Mutating a nanobody against Candida albicans histidine protein kinase 1

Our target is the response regulatory domain of histidine protein kinase 1 from Candida albicans.

The target sequence: RILLAEDNLLNYKVCLKHLDKLGYKADHAKDGVVVLDKCKELLEKDEKYDVILMDIQMPRKDGITATRDLKTLFHTQKKESWLPVIVALTANVAGDDKKRCLEEGMFDFITKPILPDELRRILTKVG

The starting nanobody, numbered sequentially rather than by an antibody scheme: DVQLQASGGGSVQAGGSLRLSCVASQNIFSLYAVGWYRQVPGSQRERVALIYRGHITYAGSVEGRFTISRDNAKNSIYLQMNNLKPEDSAVYYCRADLLNPYWGQGTQVTVSS

Predicted complex (target, then binder):
């Protein structure tokens, strides 16, 4: 079960098509606040996302802050093992976004534009 | 409070092996992520290996040569480093992620050509 956090609708639709070709479906979150809300909704049903594809640059709550808040959420609920595998979606490798994601403890990252081969590689890693 | 104690560093010739250990003062079985990082003086710390909910990933520069493992009964993680290169010389830190990251004190690894 995949959650795709992407604020740009065109990027979302392209990524969704790539996921569909690989046999996956995904829910959508337009920002980090919606990410938290959707994870809370599933926790109330005793369910979880397995993977979050998390855009770092999002309005209201960016992907780094959302990751921290998710850790707090799942820790407070005593469901640390349910924390989704978080894969960052980063703009080009310019700047230090990659290092920030790794220091935050995210599992991995994908550089935009998101290519089908990179999605397959990451999703194969998480099983 | 979680306290991490890293050990096992030392000096070796290129091509040699070392095994690092990191012991936690508390049960780290339920932690989100545990891993090894390294830092060369004057550079930012880089991630070498991570166990994340049972999934393992490595930095590309060490894949195939380094192996991370966990022994929950001993509250420990390990880094087996094979075929060491001079570029692997650094201070190595273990890290455990709970609410806040916990870092071990570093252990020096020096690889001579």
């Amino acid at each position: 079960r995949i959650l795709l956090a992407e604020d740009n609708l065109l990027n979302y639709k392209v990524c969704l098509k790539h996921l569909d070709k690989l046999g996956y479906k995904a829910d959508h979150a337009k920002d980090g606040v919606v990410v938290l809300d959707k994870c809370k909704e599933l926790l109330e049903k005793d369910e979880k996302y397995d993977v979050i594809l998390m855009d770092i640059q999002m309005p209201r709550k960016d992907g780094i802050t959302a990751t921290r808040d998710l850790k707090t959420l799942f820790h407070t609920q005593k469901k640390e093992s349910w924390l989704p595998v978080i894969v960052a979606l980063t703009a080009n490798v310019a700047g230090d976004d990659k290092k920030r994601c790794l220091e935050e403890g995210m599992f991995d990252f994908i550089t935009k534009p998101i290519l089908p081969d990179e999605l397959r590689r990451i999703l194969t890693k998480v099983g | 409070d979680v306290q991490l104690q890293a050990s096992g560093g030392g000096s070796v010739q290129a091509g040699g092996s070392l095994r690092l250990s990191c012991v936690a003062s508390q049960n780290i079985f339920s932690l989100y992520a545990v891993g090894w990082y390294r830092q060369v003086p004057g550079s930012q710390r880089e991630r070498v290996a991570l166990i994340y909910r049972g999934h393992i990933t490595y930095a590309g520069s060490v894949e195939g040569r380094f192996t991370i493992s966990r022994d929950n009964a001993k509250n420990s993680i390990y880094l087996q480093m094979n075929n060491l290169k001079p570029e692997d010389s650094a201070v190595y830190y273990c890290r455990a992620d709970l609410l806040n990251p916990y870092w071990g004190q570093g252990t020096q690894v020096t690889v001579s050509s």

Every structure and binding outcome here comes from calculation, and none has been measured.

We begin by changing the nanobody's Tyr32 to Arg, Tyr52 to Lys and Thr57 to Leu. On the target, Tyr32 in CDR1 rests against Lys71, Glu80 and Leu83, while in CDR2, Tyr52 covers Pro84, Val85 and Phe107, and Thr57 meets Phe107 and Lys125. Predicted affinity falls sharply. No reliable pose emerges, but replacing two interface rings with flexible, charged chains is plausibly costly.

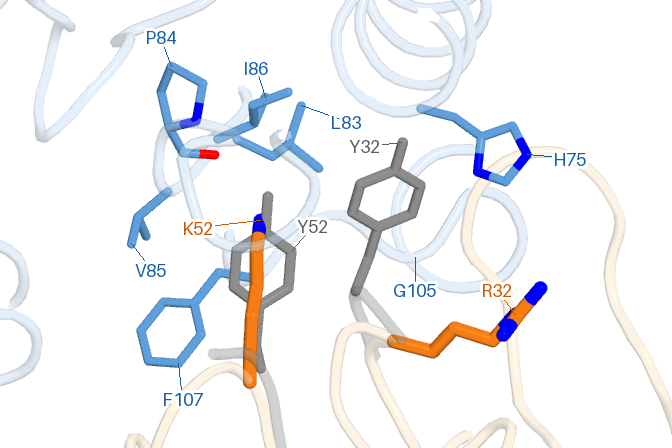
Tyr52 to Lys and Tyr32 to Arg, overlaid on the earlier pose near target Leu83, Pro84 and Phe107, with old side chains gray, new ones orange and target residues blue. Only one of the repeated predictions is pictured each time, with dashes for its possible hydrogen bonds; the text follows the consensus of the predictions, so the two can differ.

Back on the starting design, we try Phe29 to Ser and Tyr32 to Phe. Phe29 has no lasting target contact, and Tyr32 sits as before. The calculation favors this mutant, which becomes the best design so far. Phe32 keeps the old partners and adds the target's Phe74 and His75, although the nanobody's Asp97 loses its salt bridge to target Lys71. The ring may fit more snugly, but the two mutations share the credit.

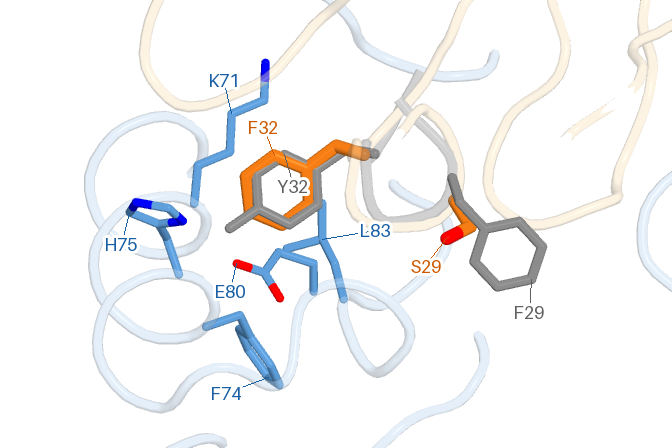
Tyr32 to Phe and Phe29 to Ser, with target Lys71, Phe74, His75, Glu80 and Leu83.

Next come Phe32 to Leu, Thr57 to Ser and Leu98 to Ile. Phe32 fills the patch we just saw, Thr57 hydrogen-bonds to target Lys125, and Leu98 in CDR3 leans on target His75. The combination is predicted to be very harmful. Ser57 preserves its contacts, but Leu32 reaches only Lys71 and Leu83, and Ile98 leaves His75. Hydrophobicity alone seems insufficient without the right shape.

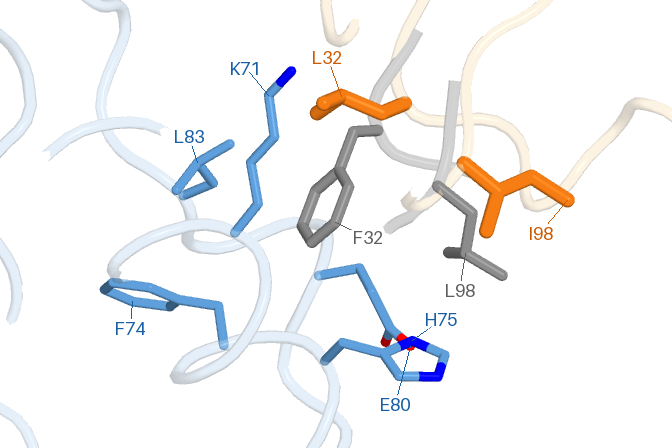
Phe32 to Leu and Leu98 to Ile, with target Lys71, Phe74, His75 and Leu83.

Now take Phe32 to Tyr, in that same patch, with Asn100 to Gly, at a position without steady contact. The pair is predicted to be harmless but no better, so we keep Phe32 and Asn100. Tyr32 retains most of the packing and hydrogen-bonds to the backbone of target Lys71 and His75. Apparently either ring can serve.

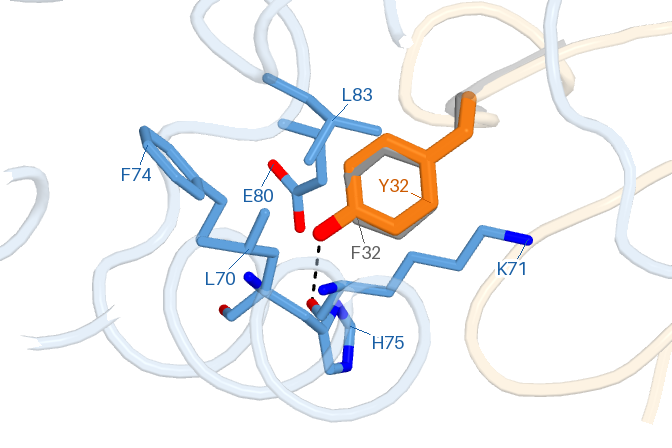
Phe32 to Tyr, with target Lys71, Phe74, His75, Glu80 and Leu83.

Consider Leu50 to Gln, Arg53 to Tyr and Leu99 to Ile. On the target, Leu50 lies against Phe107, Arg53 bonds to the backbone of Ser81 and Leu83, and Leu99 touches Lys71, Thr72 and His75. Predicted affinity falls. Ile99 keeps its partners, but Gln50 only grazes Phe107 and Tyr53 makes neither backbone bond, so suspicion rests on those two.

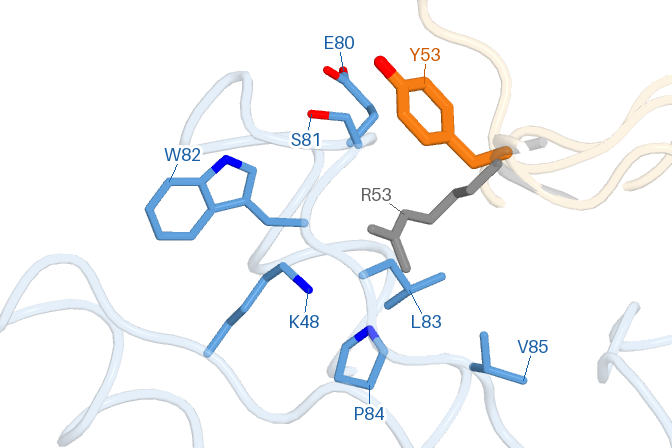
Arg53 to Tyr, with target Ser81, Trp82, Leu83 and Pro84.

We turn to Ala33 to Ser, Ile56 to Thr and Thr57 to Asn. Ala33 has no steady partner, Ile56 brushes target Phe107, and Thr57 meets target Phe107 and Lys125. Predicted affinity rises, and we carry all three forward. Asn57 adds hydrogen bonds to Phe107's backbone and to target Asp108, and the nanobody's Asp97 regains its salt bridge. An amide both donates and accepts hydrogen bonds, which probably suits this spot, though its contribution is not isolated.

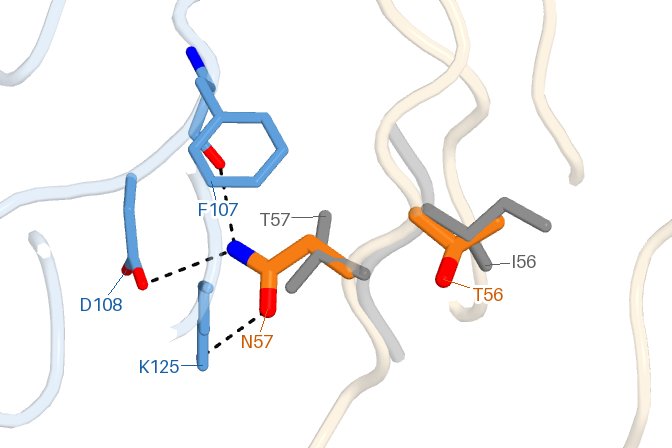
Thr57 to Asn and Ile56 to Thr, with target Phe107, Asp108 and Lys125.

What about Ser30 to Arg with Leu50 to Pro? Ser30 skims target Glu80, and Leu50 supports target Phe107. The calculation disfavors this mutant. Arg30 gains a salt bridge to Glu80, but Pro50 loses Phe107, and the nanobody's Arg47 and Tyr52 lose bonds to the target backbone. Proline may distort its strand, outweighing a peripheral charge pair.

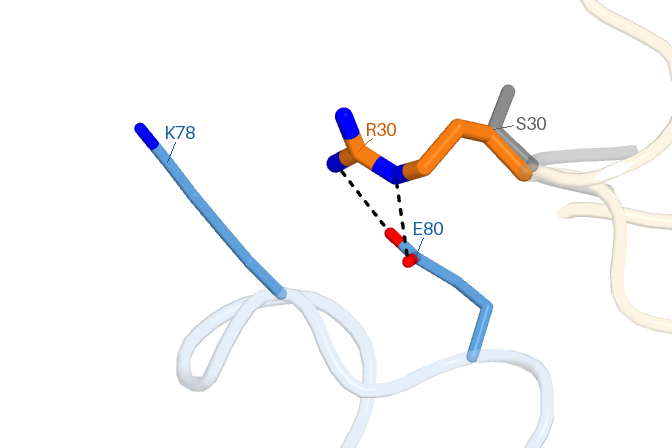
Ser30 to Arg, with target Lys78 and Glu80.

Our next mutant combines Phe32 to Gln, Asp97 to Asn and Leu99 to Asn. All three original residues engage target Lys71, Asp97 through its charge and the others through packing. Predicted affinity falls steeply. Gln32 merely brushes target Glu80, the salt bridge disappears, and Asn99 retains only target His75. Neutral amides seem to supply neither the nonpolar surface nor the charge this helix accommodates.

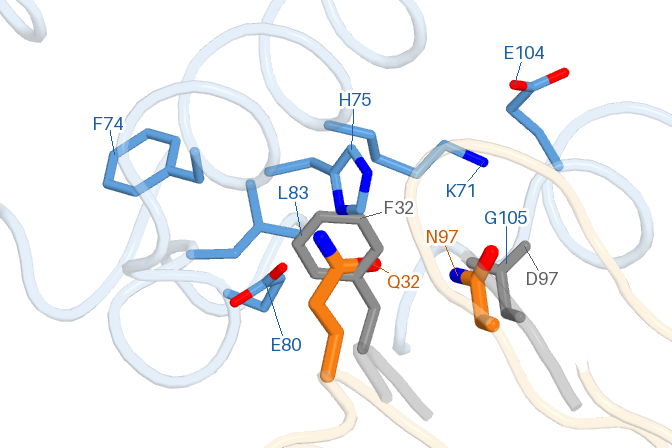
Phe32 to Gln and Asp97 to Asn, with target Lys71, Phe74, His75 and Glu80.

Now we try Ile28 to Leu, Thr56 to Glu and Asn100 to Glu. Of these, only Thr56 touches the target, lightly, at Phe107. The set is predicted to be helpful and gives us a new best design so far. The new side chains add no contacts, so they offer no direct explanation. Elsewhere, the nanobody's Arg53 gains a salt bridge to target Asp50, a bond to Tyr49's backbone and contact with Lys48, possibly an indirect effect.

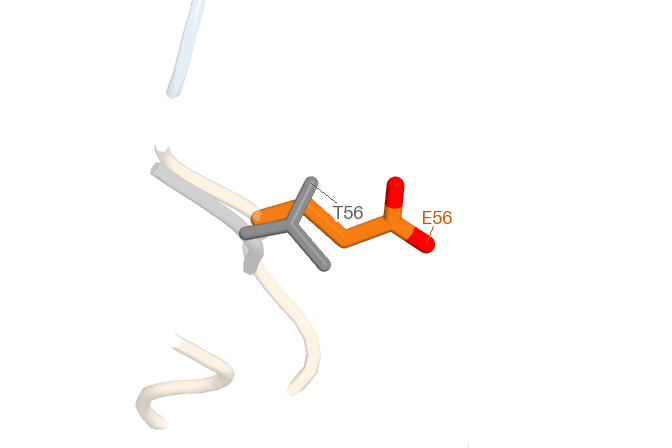
Thr56 to Glu, with no target residue near enough to draw.

Then we have Ser30 to Tyr, Leu31 to Arg and Leu98 to Pro. The first two positions skim target Glu80, while Leu98 rests on target His75. This mutant is strongly disfavored by the calculation. Tyr30 gains nothing, and Arg31 and Pro98 make no steady contact. Proline may reshape CDR3 as well as giving up His75.

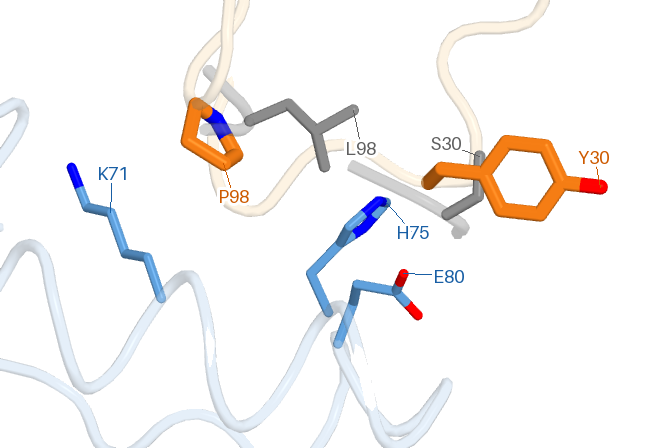
Leu98 to Pro and Ser30 to Tyr, with target Lys71, His75 and Glu80.

Take Leu50 to Tyr, Arg53 to Thr and Leu99 to Ser. The leucines contact target Phe107 and the Lys71 helix respectively, and Arg53 bonds to target Asp50 and several backbone groups. There is a large fall in predicted affinity. Tyr50 still meets Phe107, but Thr53 loses the polar network and Ser99 hardly reaches target His75. Both are probably too short for the job.

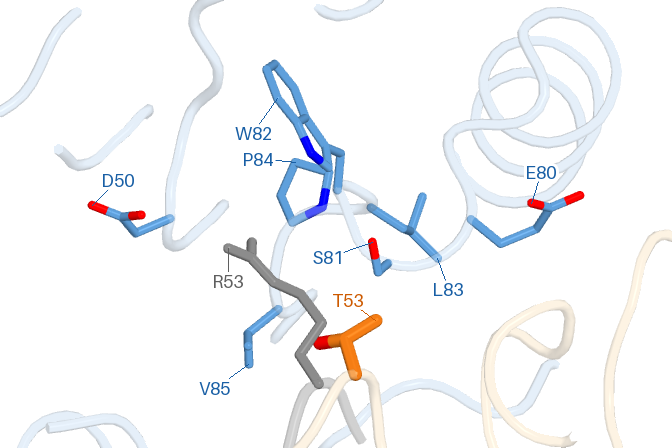
Arg53 to Thr, with target Asp50, Ser81 and Leu83.

Here are Ser30 to Thr, Arg53 to Leu and Asn57 to Leu. Ser30 is marginal, whereas Arg53 and Asn57 hydrogen-bond around target Asp50 and Asp108 respectively. The calculation weighs heavily against this mutant. Both leucines still touch the target but make none of those bonds, suggesting that filling the space is not enough.

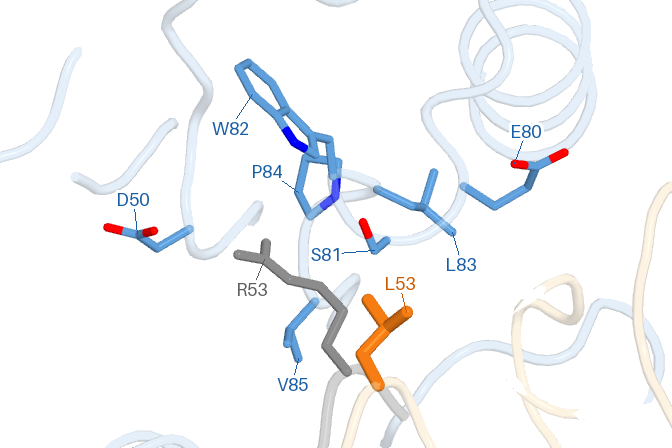
Arg53 to Leu, with target Asp50, Ser81 and Leu83.

We move to Leu31 to Ile, Leu50 to Gly and Leu98 to Ser. These leucines meet target Glu80 (faintly), Phe107 and His75 respectively. The mutations are predicted to be harmful. Ile31 changes little, but Gly50 loses Phe107, Ser98 keeps only glancing contacts, and the nanobody's Tyr52 lets go of target Pro84. Lost hydrophobic bulk is the likely cost.

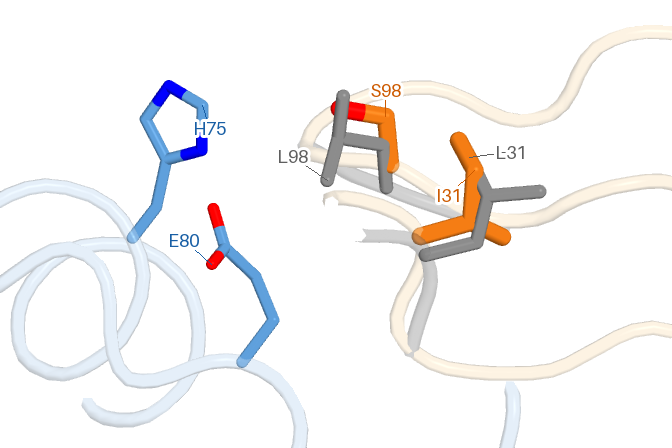
Leu98 to Ser and Leu31 to Ile, with target His75 and Glu80.

Suppose we change Ser29 to Lys and Asn57 to Arg. Ser29 grazes target Glu80 and Ser81, and Asn57 bonds to target Phe107, Asp108 and Lys125. Predicted affinity drops. Lys29 stays marginal. Arg57 forms a salt bridge with Asp108, but gives up asparagine's hydrogen bonds and sits near the target's Arg121 and Lys125, where repulsion may offset the gain.

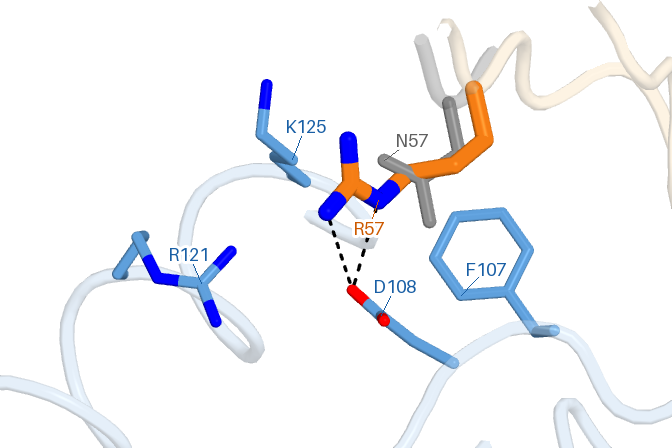
Asn57 to Arg, with target Phe107, Asp108, Arg121 and Lys125.

Next are Arg53 to Glu, His55 to Leu and Arg95 to Lys. On the target, Arg53 pairs with Asp50, His55 contacts Phe107, Val126 and the Lys125 backbone, and Arg95 bonds to the backbone of Leu102 and Glu103. This mutant is heavily disfavored, with no dependable modelled pose. Placing an acid near Asp50 is one plausible cause.

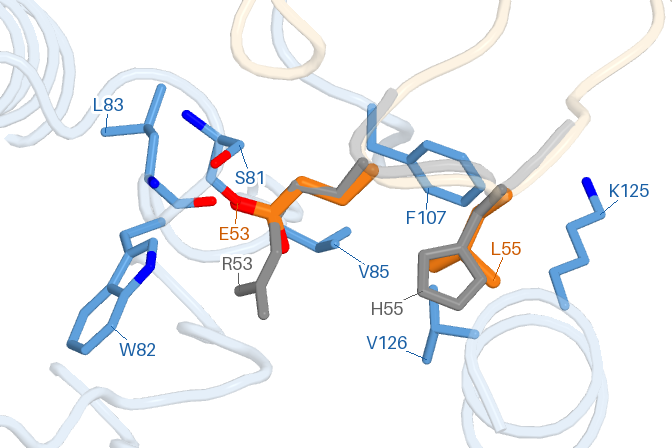
Arg53 to Glu and His55 to Leu, overlaid on the earlier pose near target Ser81, Leu83, Phe107 and Val126.

Now consider Ser30 to Pro, Asn57 to Val and Asp97 to Glu. Ser30 borders target Glu80, Asn57 bonds around target Asp108, and Asp97 pairs with target Lys71. Together they are predicted to be severely harmful. The pose is too uncertain to read, although valine could not reproduce asparagine's side-chain bonds.

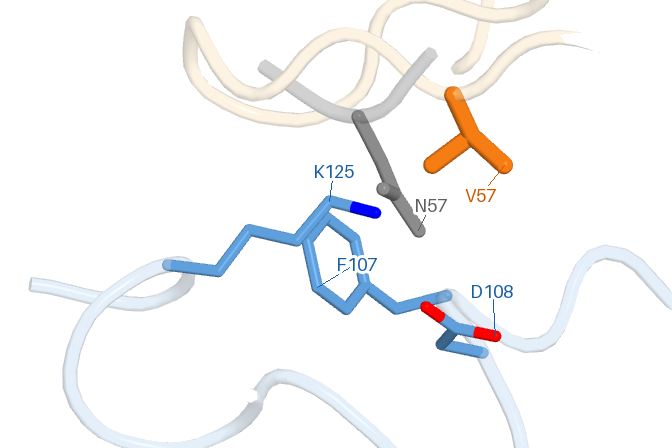
Asn57 to Val, with target Phe107, Asp108 and Lys125.

We also try Ser30 to Asn, Tyr52 to Glu and Asn57 to Gly. Ser30 and Asn57 sit as before, while Tyr52 covers target Pro84, Val85 and Phe107 and bonds to the backbone of Pro84 and Ile86. Predicted affinity plunges, and no trustworthy pose is found. A charge probably suits this nonpolar patch poorly, and glycine removes the amide at 57.

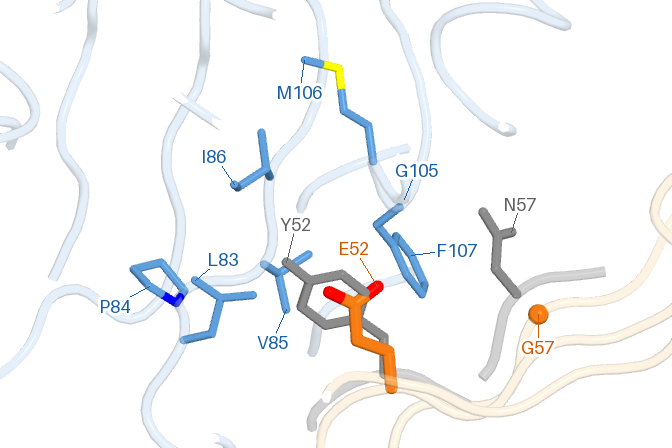
Tyr52 to Glu and Asn57 to Gly, with target Pro84, Val85, Ile86 and Phe107.

The best design overall therefore carries Ile28 to Leu, Phe29 to Ser, Tyr32 to Phe, Ala33 to Ser, Ile56 to Glu, Thr57 to Asn and Asn100 to Glu. Its predicted affinity is far above that of the start, and its interface is modelled with confidence.

Its sequence: DVQLQASGGGSVQAGGSLRLSCVASQNLSSLFSVGWYRQVPGSQRERVALIYRGHENYAGSVEGRFTISRDNAKNSIYLQMNNLKPEDSAVYYCRADLLEPYWGQGTQVTVSS

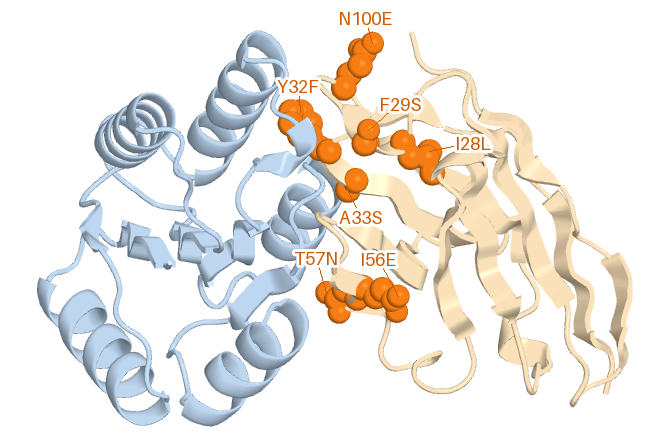
The final complex, with the target pale blue, the nanobody pale orange and side chains that differ from the start as orange spheres.

So what does this target want? Remembering that the mutations came in groups, the predictions favor an aromatic ring at nanobody position 32, with Leu98, Leu99 and Asp97 alongside, against the target's helix from Lys71 to His75. Around target Phe107 they favor Leu50 and Tyr52 for packing, and Asn57 for hydrogen bonds extending to Asp108 and Lys125. They favor the long, positive Arg53 reaching toward target Asp50 and the nearby backbone. The nanobody's Tyr37, Arg47, His55 and Arg95 also bond to the target backbone, though they are little tested or untested.

The predictions argue against a charge at nanobody position 52, a nonaromatic residue at 32, shrinking the contacting leucines, proline at 50 or 98, and trading the polar bonds at 53 and 57 for hydrophobic bulk. A new salt bridge at 30 or 57 does not, in these models, make up for what is lost alongside it.